The site on this target sets a mixed chemical problem: exposed aromatic rings lie among lysine, arginine, aspartate and glutamate side chains, so a binder must cover greasy surface while answering charges of both signs. The target is a perlucin-like protein from Mya arenaria, and the binder is an 89-residue helical minibinder. All structures and binding outcomes here are computed estimates drawn from predicted interfaces; nothing has been measured.

Target sequence: MNNIFGLLLLFMTLTGCWATNCQDNFLAFHGSCYLFGDIQLSFYEAEHYCNQHDAHLVHVDDSLEGDFLKEHLRHLKPFDLWWMGLTDEIAEGHFVWTDDNTPAQYTDWHASQPNGGVEDCVVFAAYFGFQWGDLDCTAKENFICEIQSGEAEVVG
Starting binder sequence: MSKEELKEIMEIIIEILESIEFDDKEDERTARRMIFQLNVSIEELEKEDSDENKKYIISSAKLILEFLEEKTEEYKEIIEELKEILEEQ

Modelled complex:
Amino acid sequence: MNNIFGLLLLFMTLTGCWATNCQDNFLAFHGSCYLFGDIQLSFYEAEHYCNQHDAHLVHVDDSLEGDFLKEHLRHLKPFDLWWMGLTDEIAEGHFVWTDDNTPAQYTDWHASQPNGGVEDCVVFAAYFGFQWGDLDCTAKENFICEIQSGEAEVVG
Amino acid sequence: MSKEELKEIMEIIIEILESIEFDDKEDERTARRMIFQLNVSIEELEKEDSDENKKYIISSAKLILEFLEEKTEEYKEIIEELKEILEEQ
């Protein structure tokens, strides 16, 4: 009886994959885990990379999350661009989050953005103070993966 | 600092970045991003001459000058002079 409970607890700590804690190299914030990928990939390659790590390109829900990410990026790589999981490729002018196909309601576009046309994918742009800009989806940029905490009830 | 002075400083920094041959490919990439950002900053400053915009540009320019100071001995005197000018802001 005690061996089974001990083995279960040890297994849980060894895997480190549970929703209450972030994996190594992921940064925890407000119920989500974030991986900052500084390997320059296209939007689609970055999306695939995140999916292979059981994550998705970051989905920004509100200004609290947005402000946290902008501040972190400013210190991490102050001149780089970072893919988020937002695109209007399916319907021009209608930006949707690729993780759940919902339309963007919270946005933080720079005043000159979006440009429209062939720039269909969205970045945090250093040259806009990490406000949002749209960019050609084939550009090679850094990216942010997110794992949303599935269940807070697991811990307590 | 006036819009014209800040633009001139950014143009000088761009010229320095364009003149240096970086050995490290990551530094070369960083320099290209810095040049792009300075050019965007010049365009935005021409559209809107606000104190908030200028503060962001000055902060970015200081970081670029620190990068240059670490990466090259060329242009050392002008880099130090530009840093002093920007620190007085």
């Amino acid at each position: 009886m005690n061996n089974i409970f001990g083995l279960l607890l040890l297994f849980m700590t060894l895997t480190g994959c549970w929703a209450t804690n972030c994996q190594d190299n992921f940064l925890a914030f407000h119920g989500s885990c974030y991986l900052f990928g500084d390997i320059q990939l296209s939007f689609y390659e970055a999306e695939h990379y995140c999916n292979q790590h059981d994550a998705h390109l970051v989905h920004v829900d509100d200004s609290l999350e947005g402000d946290f990410l902008k501040e972190h990026l400013r210190h991490l790589k102050p001149f780089d661009l970072w893919w988020m999981g937002l695109t209007d490729e399916i319907a021009e002018g209608h930006f949707v989050w690729t993780d759940d196909n919902t339309p963007a309601q919270y946005t933080d576009w720079h005043a000159s953005q979006p440009n429209g046309g062939v720039e269909d994918c969205v970045v945090f742009a250093a040259y806009f103070g990490f406000q949002w800009g749209d960019l050609d989806c084939t550009a090679k940029e850094n990216f942010i993966c997110e794992i949303q905490s599935g269940e807070a009830e697991v811990v307590g | 600092m006036s819009k014209e002075e800040l633009k001139e400083i950014m143009e000088i920094i761009i010229e320095i970045l364009e003149s240096i041959e970086f050995d490290d490919k990551e530094d070369e990439r960083t320099a290209r991003r810095m040049i792009f950002q300075l050019n965007v900053s010049i365009e935005e400053l021409e559209k809107e001459d606000s104190d908030e915009n200028k503060k962001y540009i000055i902060s970015s320019a200081k970081l670029i000058l620190e990068f240059l100071e670490e990466k090259t001995e060329e242009y050392k005197e002008i880099i130090e002079e530009l840093k002093e000018i920007l620190e007085e802001q």

In the starting model, binder helices 2 and 3 make the interface. On helix 2, E26, R29 and R33 form salt bridges with target K77, D80 and E141, while M34, F36, Q37 and V40 cover target F79 and Y127. On helix 3, Y56 hydrogen-bonds to the backbone of target A126 and rests on G129, and L63 and I64 lie against F79, with L63 also reaching P78. This is the first working design, and each variant below is compared with the working design of its moment.

The first variant carries E26->R, on helix 2. Summary line: E26->R and predicted binding to the target. Direction: downward. In the working design E26 pairs with target K77; the model finds no reliable placement for R26. The likely reason is charge, since arginine and lysine are both positive and would repel. The working design keeps E26.

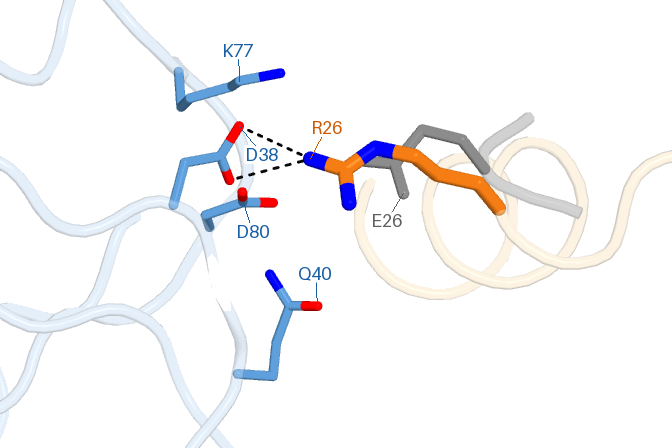
E26->R beside target D38, Q40, K77 and D80, with the old side chain in gray, the new one in orange and the target's residues in blue. These views use one predicted model apiece and draw its polar contacts as dashes; a bond that most other predictions lack is treated as absent in the text.

The next variant pairs E44->K on helix 2 with I64->V on helix 3. Bottom line on E44->K with I64->V: much poorer predicted binding. E44 has only a marginal contact with target H110, whereas I64 lies against target F79. Neither new side chain is placed with confidence. Valine is smaller than isoleucine and may cover F79 less well, but the pair cannot be separated. Neither substitution is kept.

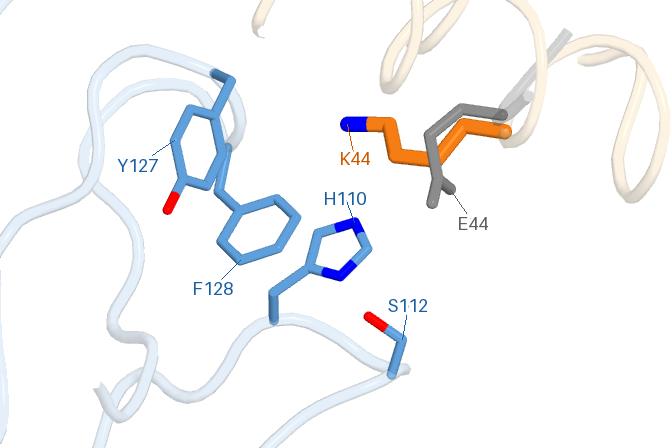
E44->K near target H110, S112, Y127 and F128.

Two helix 2 substitutions follow together, R29->K and M34->N. Carrying them, the binder forms an interaction with the target that is predicted to be far weaker than that of the working design. R29 lies on target Q40 and forms a salt bridge with D80, and M34 covers F79; the new contacts cannot be read from the model. Lysine keeps the positive charge, so the polar asparagine facing an aromatic ring may be the greater problem, though this variant does not isolate it. R29 and M34 stay.

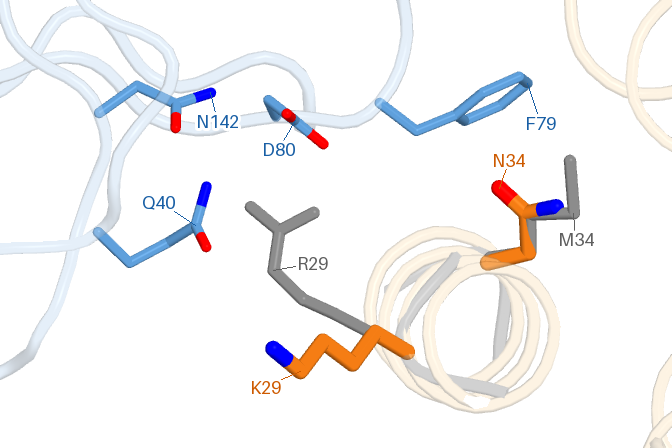
R29->K and M34->N laid onto the earlier design's pose, with target Q40, F79, D80 and N142.

Q37->L and E44->R, both on helix 2, make up the next variant. Summary line: Q37->L with E44->R and predicted binding to the target. Direction: steeply downward. Q37 touches target F79 and Y127, and E44 sits at the edge near H110. Neither replacement has a dependable modelled position. A greasy leucine seems compatible with two aromatic neighbours, so the contacts do not explain the size of the loss. The working design is unchanged.

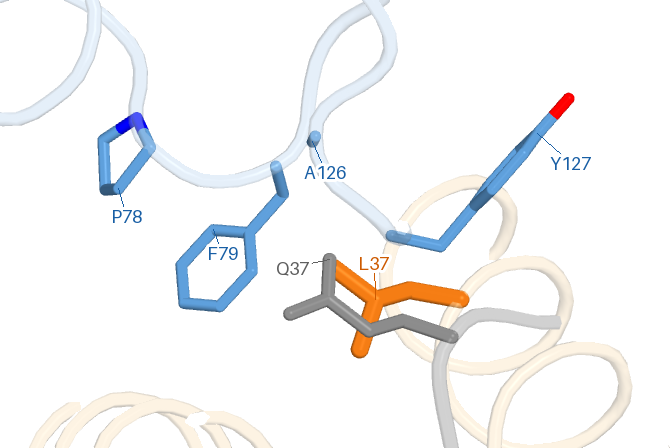
Q37->L with target P78, F79, A126 and Y127.

Position 37 changes again in the next variant, as Q37->M, beside F36->W. Bottom line on this pair: poorer predicted binding. F36 lies against target Y127, and Q37 against both F79 and Y127; the model gives no trustworthy view of W36 or M37. Tryptophan is bulkier than phenylalanine and may crowd this spot, but the fault could lie with either substitution. F36 and Q37 remain.

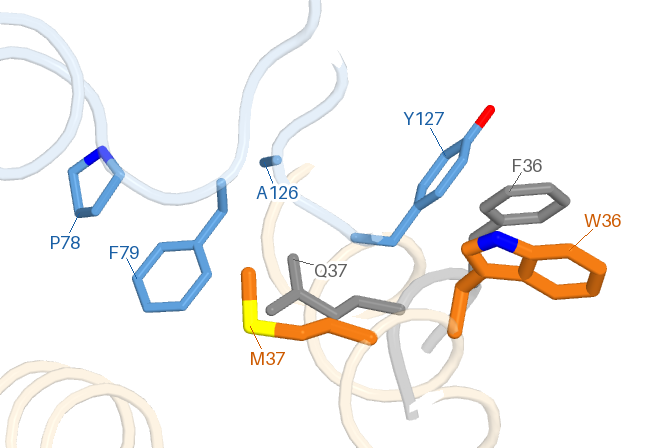
Q37->M and F36->W around target P78, F79, A126 and Y127.

L63->H, on helix 3, is tried alone. Carrying L63->H, the binder forms an interaction with the target that is predicted to be far weaker than that of the working design. L63 covers target P78 and F79, a wholly nonpolar patch, and H63 has no confident placement there. Histidine is more polar than leucine, which probably suits this patch poorly. L63 is retained.

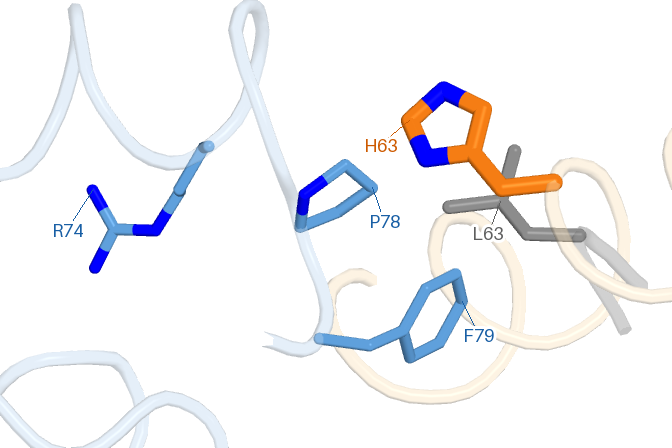
L63->H close to target R74, P78 and F79.

The following variant joins R33->N on helix 2 with I64->W on helix 3. Summary line: R33->N with I64->W and predicted binding to the target. Direction: steeply downward. R33 lies on target F79 and forms a salt bridge with E141, while I64 also contacts F79. The new arrangement is not resolved reliably. Asparagine carries no charge and cannot replace the salt bridge, a plausible part of the loss, although I64->W may contribute. Both original residues stay.

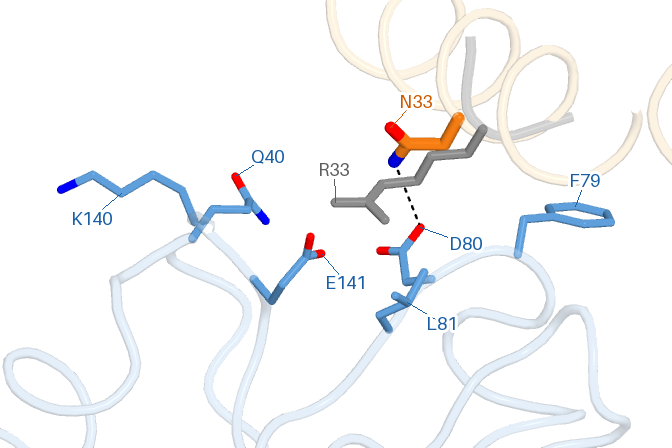
R33->N among target Q40, F79, D80, L81, K140 and E141.

Q37->E now tests a charge at position 37 by itself. Bottom line on Q37->E: much poorer predicted binding. Where Q37 touches target F79 and Y127, E37 has no pose that can be trusted. Glutamate is close to glutamine in size, so the added negative charge beside two aromatic residues is the likely cost. Q37 stays in the working design.

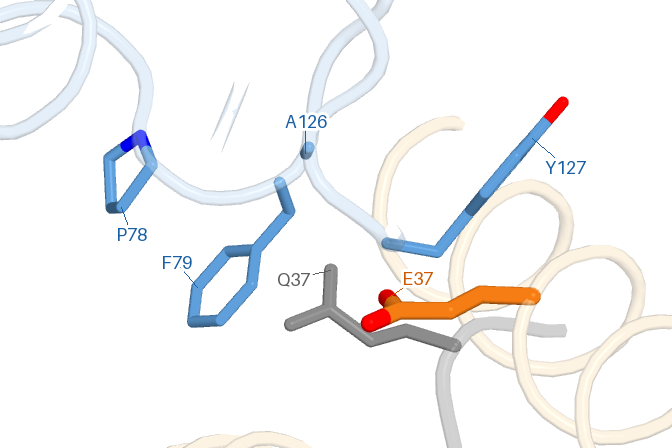
Q37->E facing target P78, F79, A126 and Y127.

E26->M and V40->M come together, at opposite ends of the helix 2 contact surface. Carrying them, the binder forms an interaction with the target that is predicted to be far weaker than that of the working design. E26 pairs with target K77, and V40 lies against Y127; the contacts of the two methionines remain uncertain. Methionine is uncharged and cannot form the salt bridge with K77, which may account for some of the loss, while the share due to V40->M is unknown. Neither is adopted.

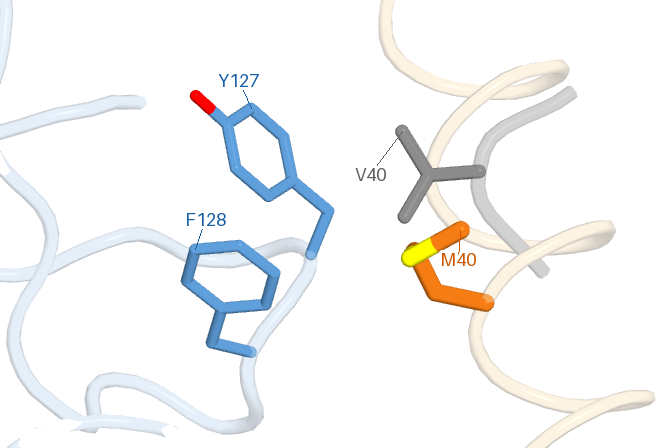
V40->M next to target Y127 and F128.

On helix 3, Y56->F and L63->F are combined. Summary line: Y56->F with L63->F and predicted binding to the target. Direction: none to speak of. Y56 hydrogen-bonds to the backbone of target A126 and rests on G129; F56 keeps only the G129 contact, since it lacks the hydroxyl. F63 covers P78 and F79 just as L63 does. The lost hydrogen bond may matter little, or the new ring at 63 may offset it. With no clear gain, the working design keeps Y56 and L63.

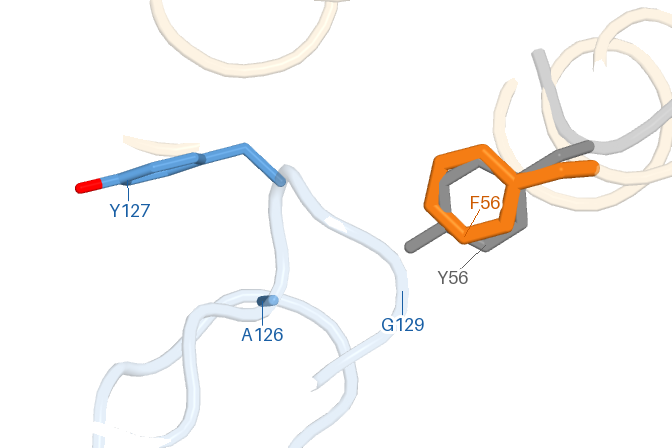
Y56->F by target A126, Y127 and G129.

The next variant places an aromatic residue at position 37, Q37->F, and adds I79->V on helix 4. Bottom line on Q37->F with I79->V: far better predicted binding. F37 keeps the contacts with target F79 and Y127 and adds A126, while position 79 has no steady target contact before or after. On helix 3, Y56 now lies against target R74, and S59 and S60 hydrogen-bond to it. An aromatic, uncharged side chain plausibly suits the rings of F79 and Y127, but the two substitutions are not separated. Both are carried forward.

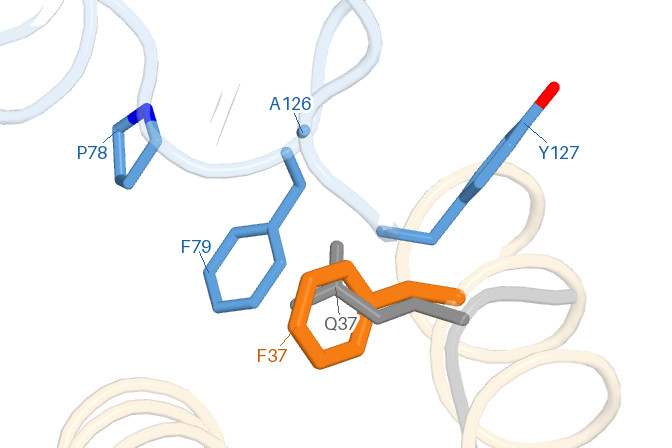
Q37->F with target P78, F79, A126 and Y127.

Against this new working design, E26->W is tried alone. Carrying E26->W, the binder forms an interaction with the target that is predicted to be weaker than that of the working design. The salt bridge between E26 and target K77 disappears, and W26 finds no steady partner. The simplest reading is that tryptophan's bulk does not make up for the missing negative charge. E26 is kept.

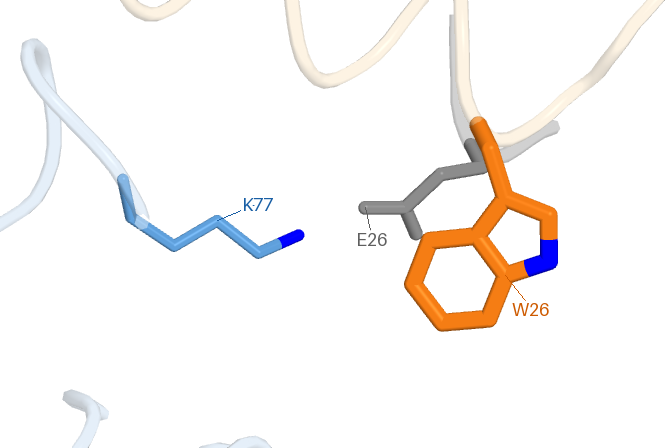
E26->W near target K77.

T30->Q changes a helix 2 residue that has no steady contact with the target. Summary line: T30->Q and predicted binding to the target. Direction: upward. Q30 gains a hydrogen bond to target D80, the same residue that R29 holds by a salt bridge. Glutamine's longer polar side chain probably lets it reach a partner that threonine does not. T30->Q joins Q37->F and I79->V in the working design.

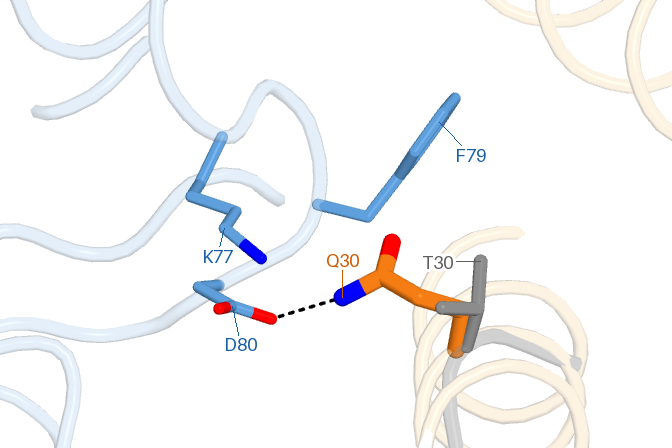
T30->Q beside target K77, F79 and D80.

M34->Y and V40->F put two aromatic residues on helix 2 at once. Bottom line on M34->Y with V40->F: much poorer predicted binding. M34 covers target F79 and V40 lies against Y127, but neither new ring is placed confidently. Both replacements are larger, so crowding is possible, and the variant does not show which one matters. M34 and V40 stay.

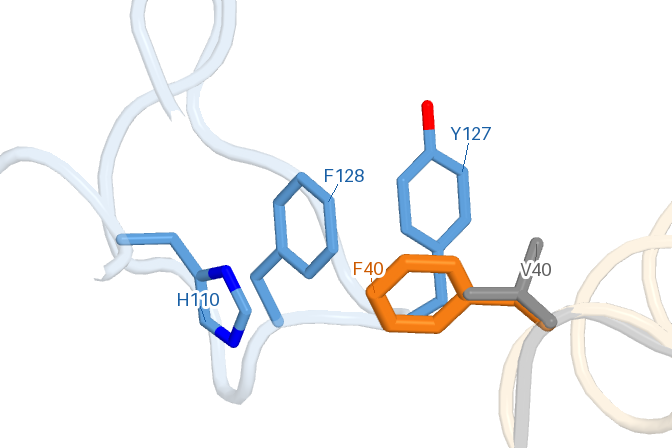
V40->F laid onto the earlier design's pose, with target H110, Y127 and F128.

S60->N, on helix 3, is a single polar-for-polar exchange. Carrying S60->N, the binder forms an interaction with the target that is predicted to be far weaker than that of the working design. S60 hydrogen-bonds to target R74 and touches F79; N60 keeps only F79. The neighbouring contacts of Y56 and S59 with R74 vanish too. Asparagine is larger than serine, which may disturb this close grouping around R74. S60 is retained.

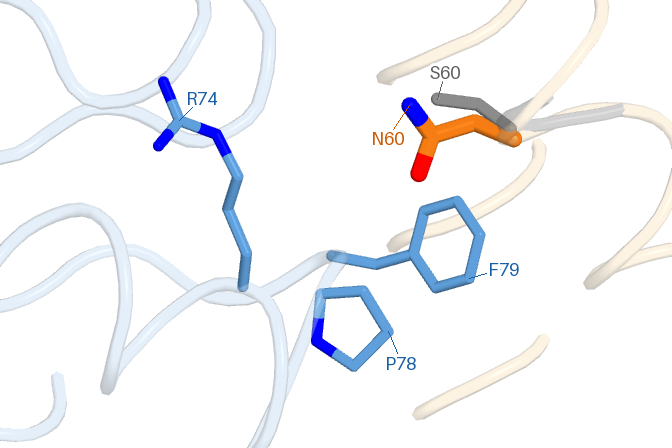
S60->N around target R74, P78 and F79.

E26->D on helix 2 is paired with S59->H on helix 3. Summary line: E26->D with S59->H and predicted binding to the target. Direction: steeply downward. D26 loses the salt bridge with target K77, and H59 loses the hydrogen bond to R74, as does the unchanged S60. Aspartate keeps the negative charge but is shorter, so it may not reach K77; how much each substitution costs is unclear. Neither is taken up.

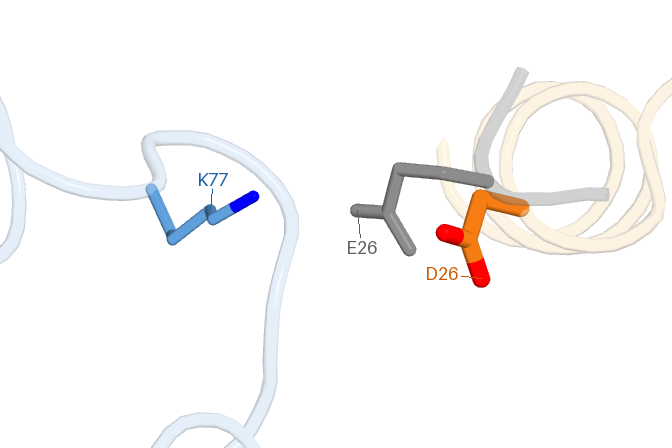
E26->D opposite target K77.

The best design overall is therefore the one carrying T30->Q, Q37->F and I79->V, with predicted binding far stronger than that of the starting binder.

Best binder sequence: MSKEELKEIMEIIIEILESIEFDDKEDERQARRMIFFLNVSIEELEKEDSDENKKYIISSAKLILEFLEEKTEEYKEIVEELKEILEEQ

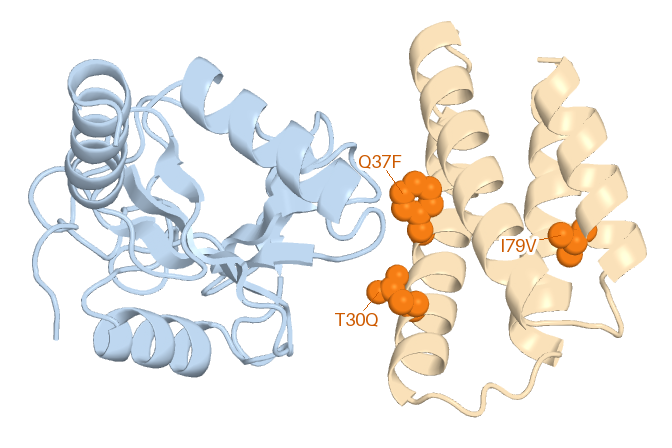
The whole complex, target in pale blue and binder in pale orange, with the side chains that differ from the starting binder, T30->Q, Q37->F and I79->V, as orange spheres.

For this target, the predictions favor a binder that covers F79 and Y127 with nonpolar side chains and meets the surrounding charges with opposite ones. Position 26 calls for glutamate facing K77: arginine and tryptophan each lower predicted binding on their own, and methionine and aspartate do so in company. Position 37 seems to want phenylalanine, though its gain arrives with I79->V; glutamate is strongly disfavored there, while leucine and methionine fail only in pairs. Position 30 benefits from a glutamine that reaches D80. Position 63 should stay nonpolar, since histidine costs much and phenylalanine, tested with Y56->F, appears tolerable. Position 60 favors a small serine near R74, with S59 as probable support.

The advice is less certain elsewhere. R29 and R33 have fitting acidic partners in D80 and E141, and M34, F36, V40 and I64 supply nonpolar cover, but each was replaced only alongside another residue. Keeping them is the cautious choice. The predictions also warn against assuming that a larger or greasier side chain will help: several such replacements, alone or paired, lower predicted binding even beside aromatic target residues.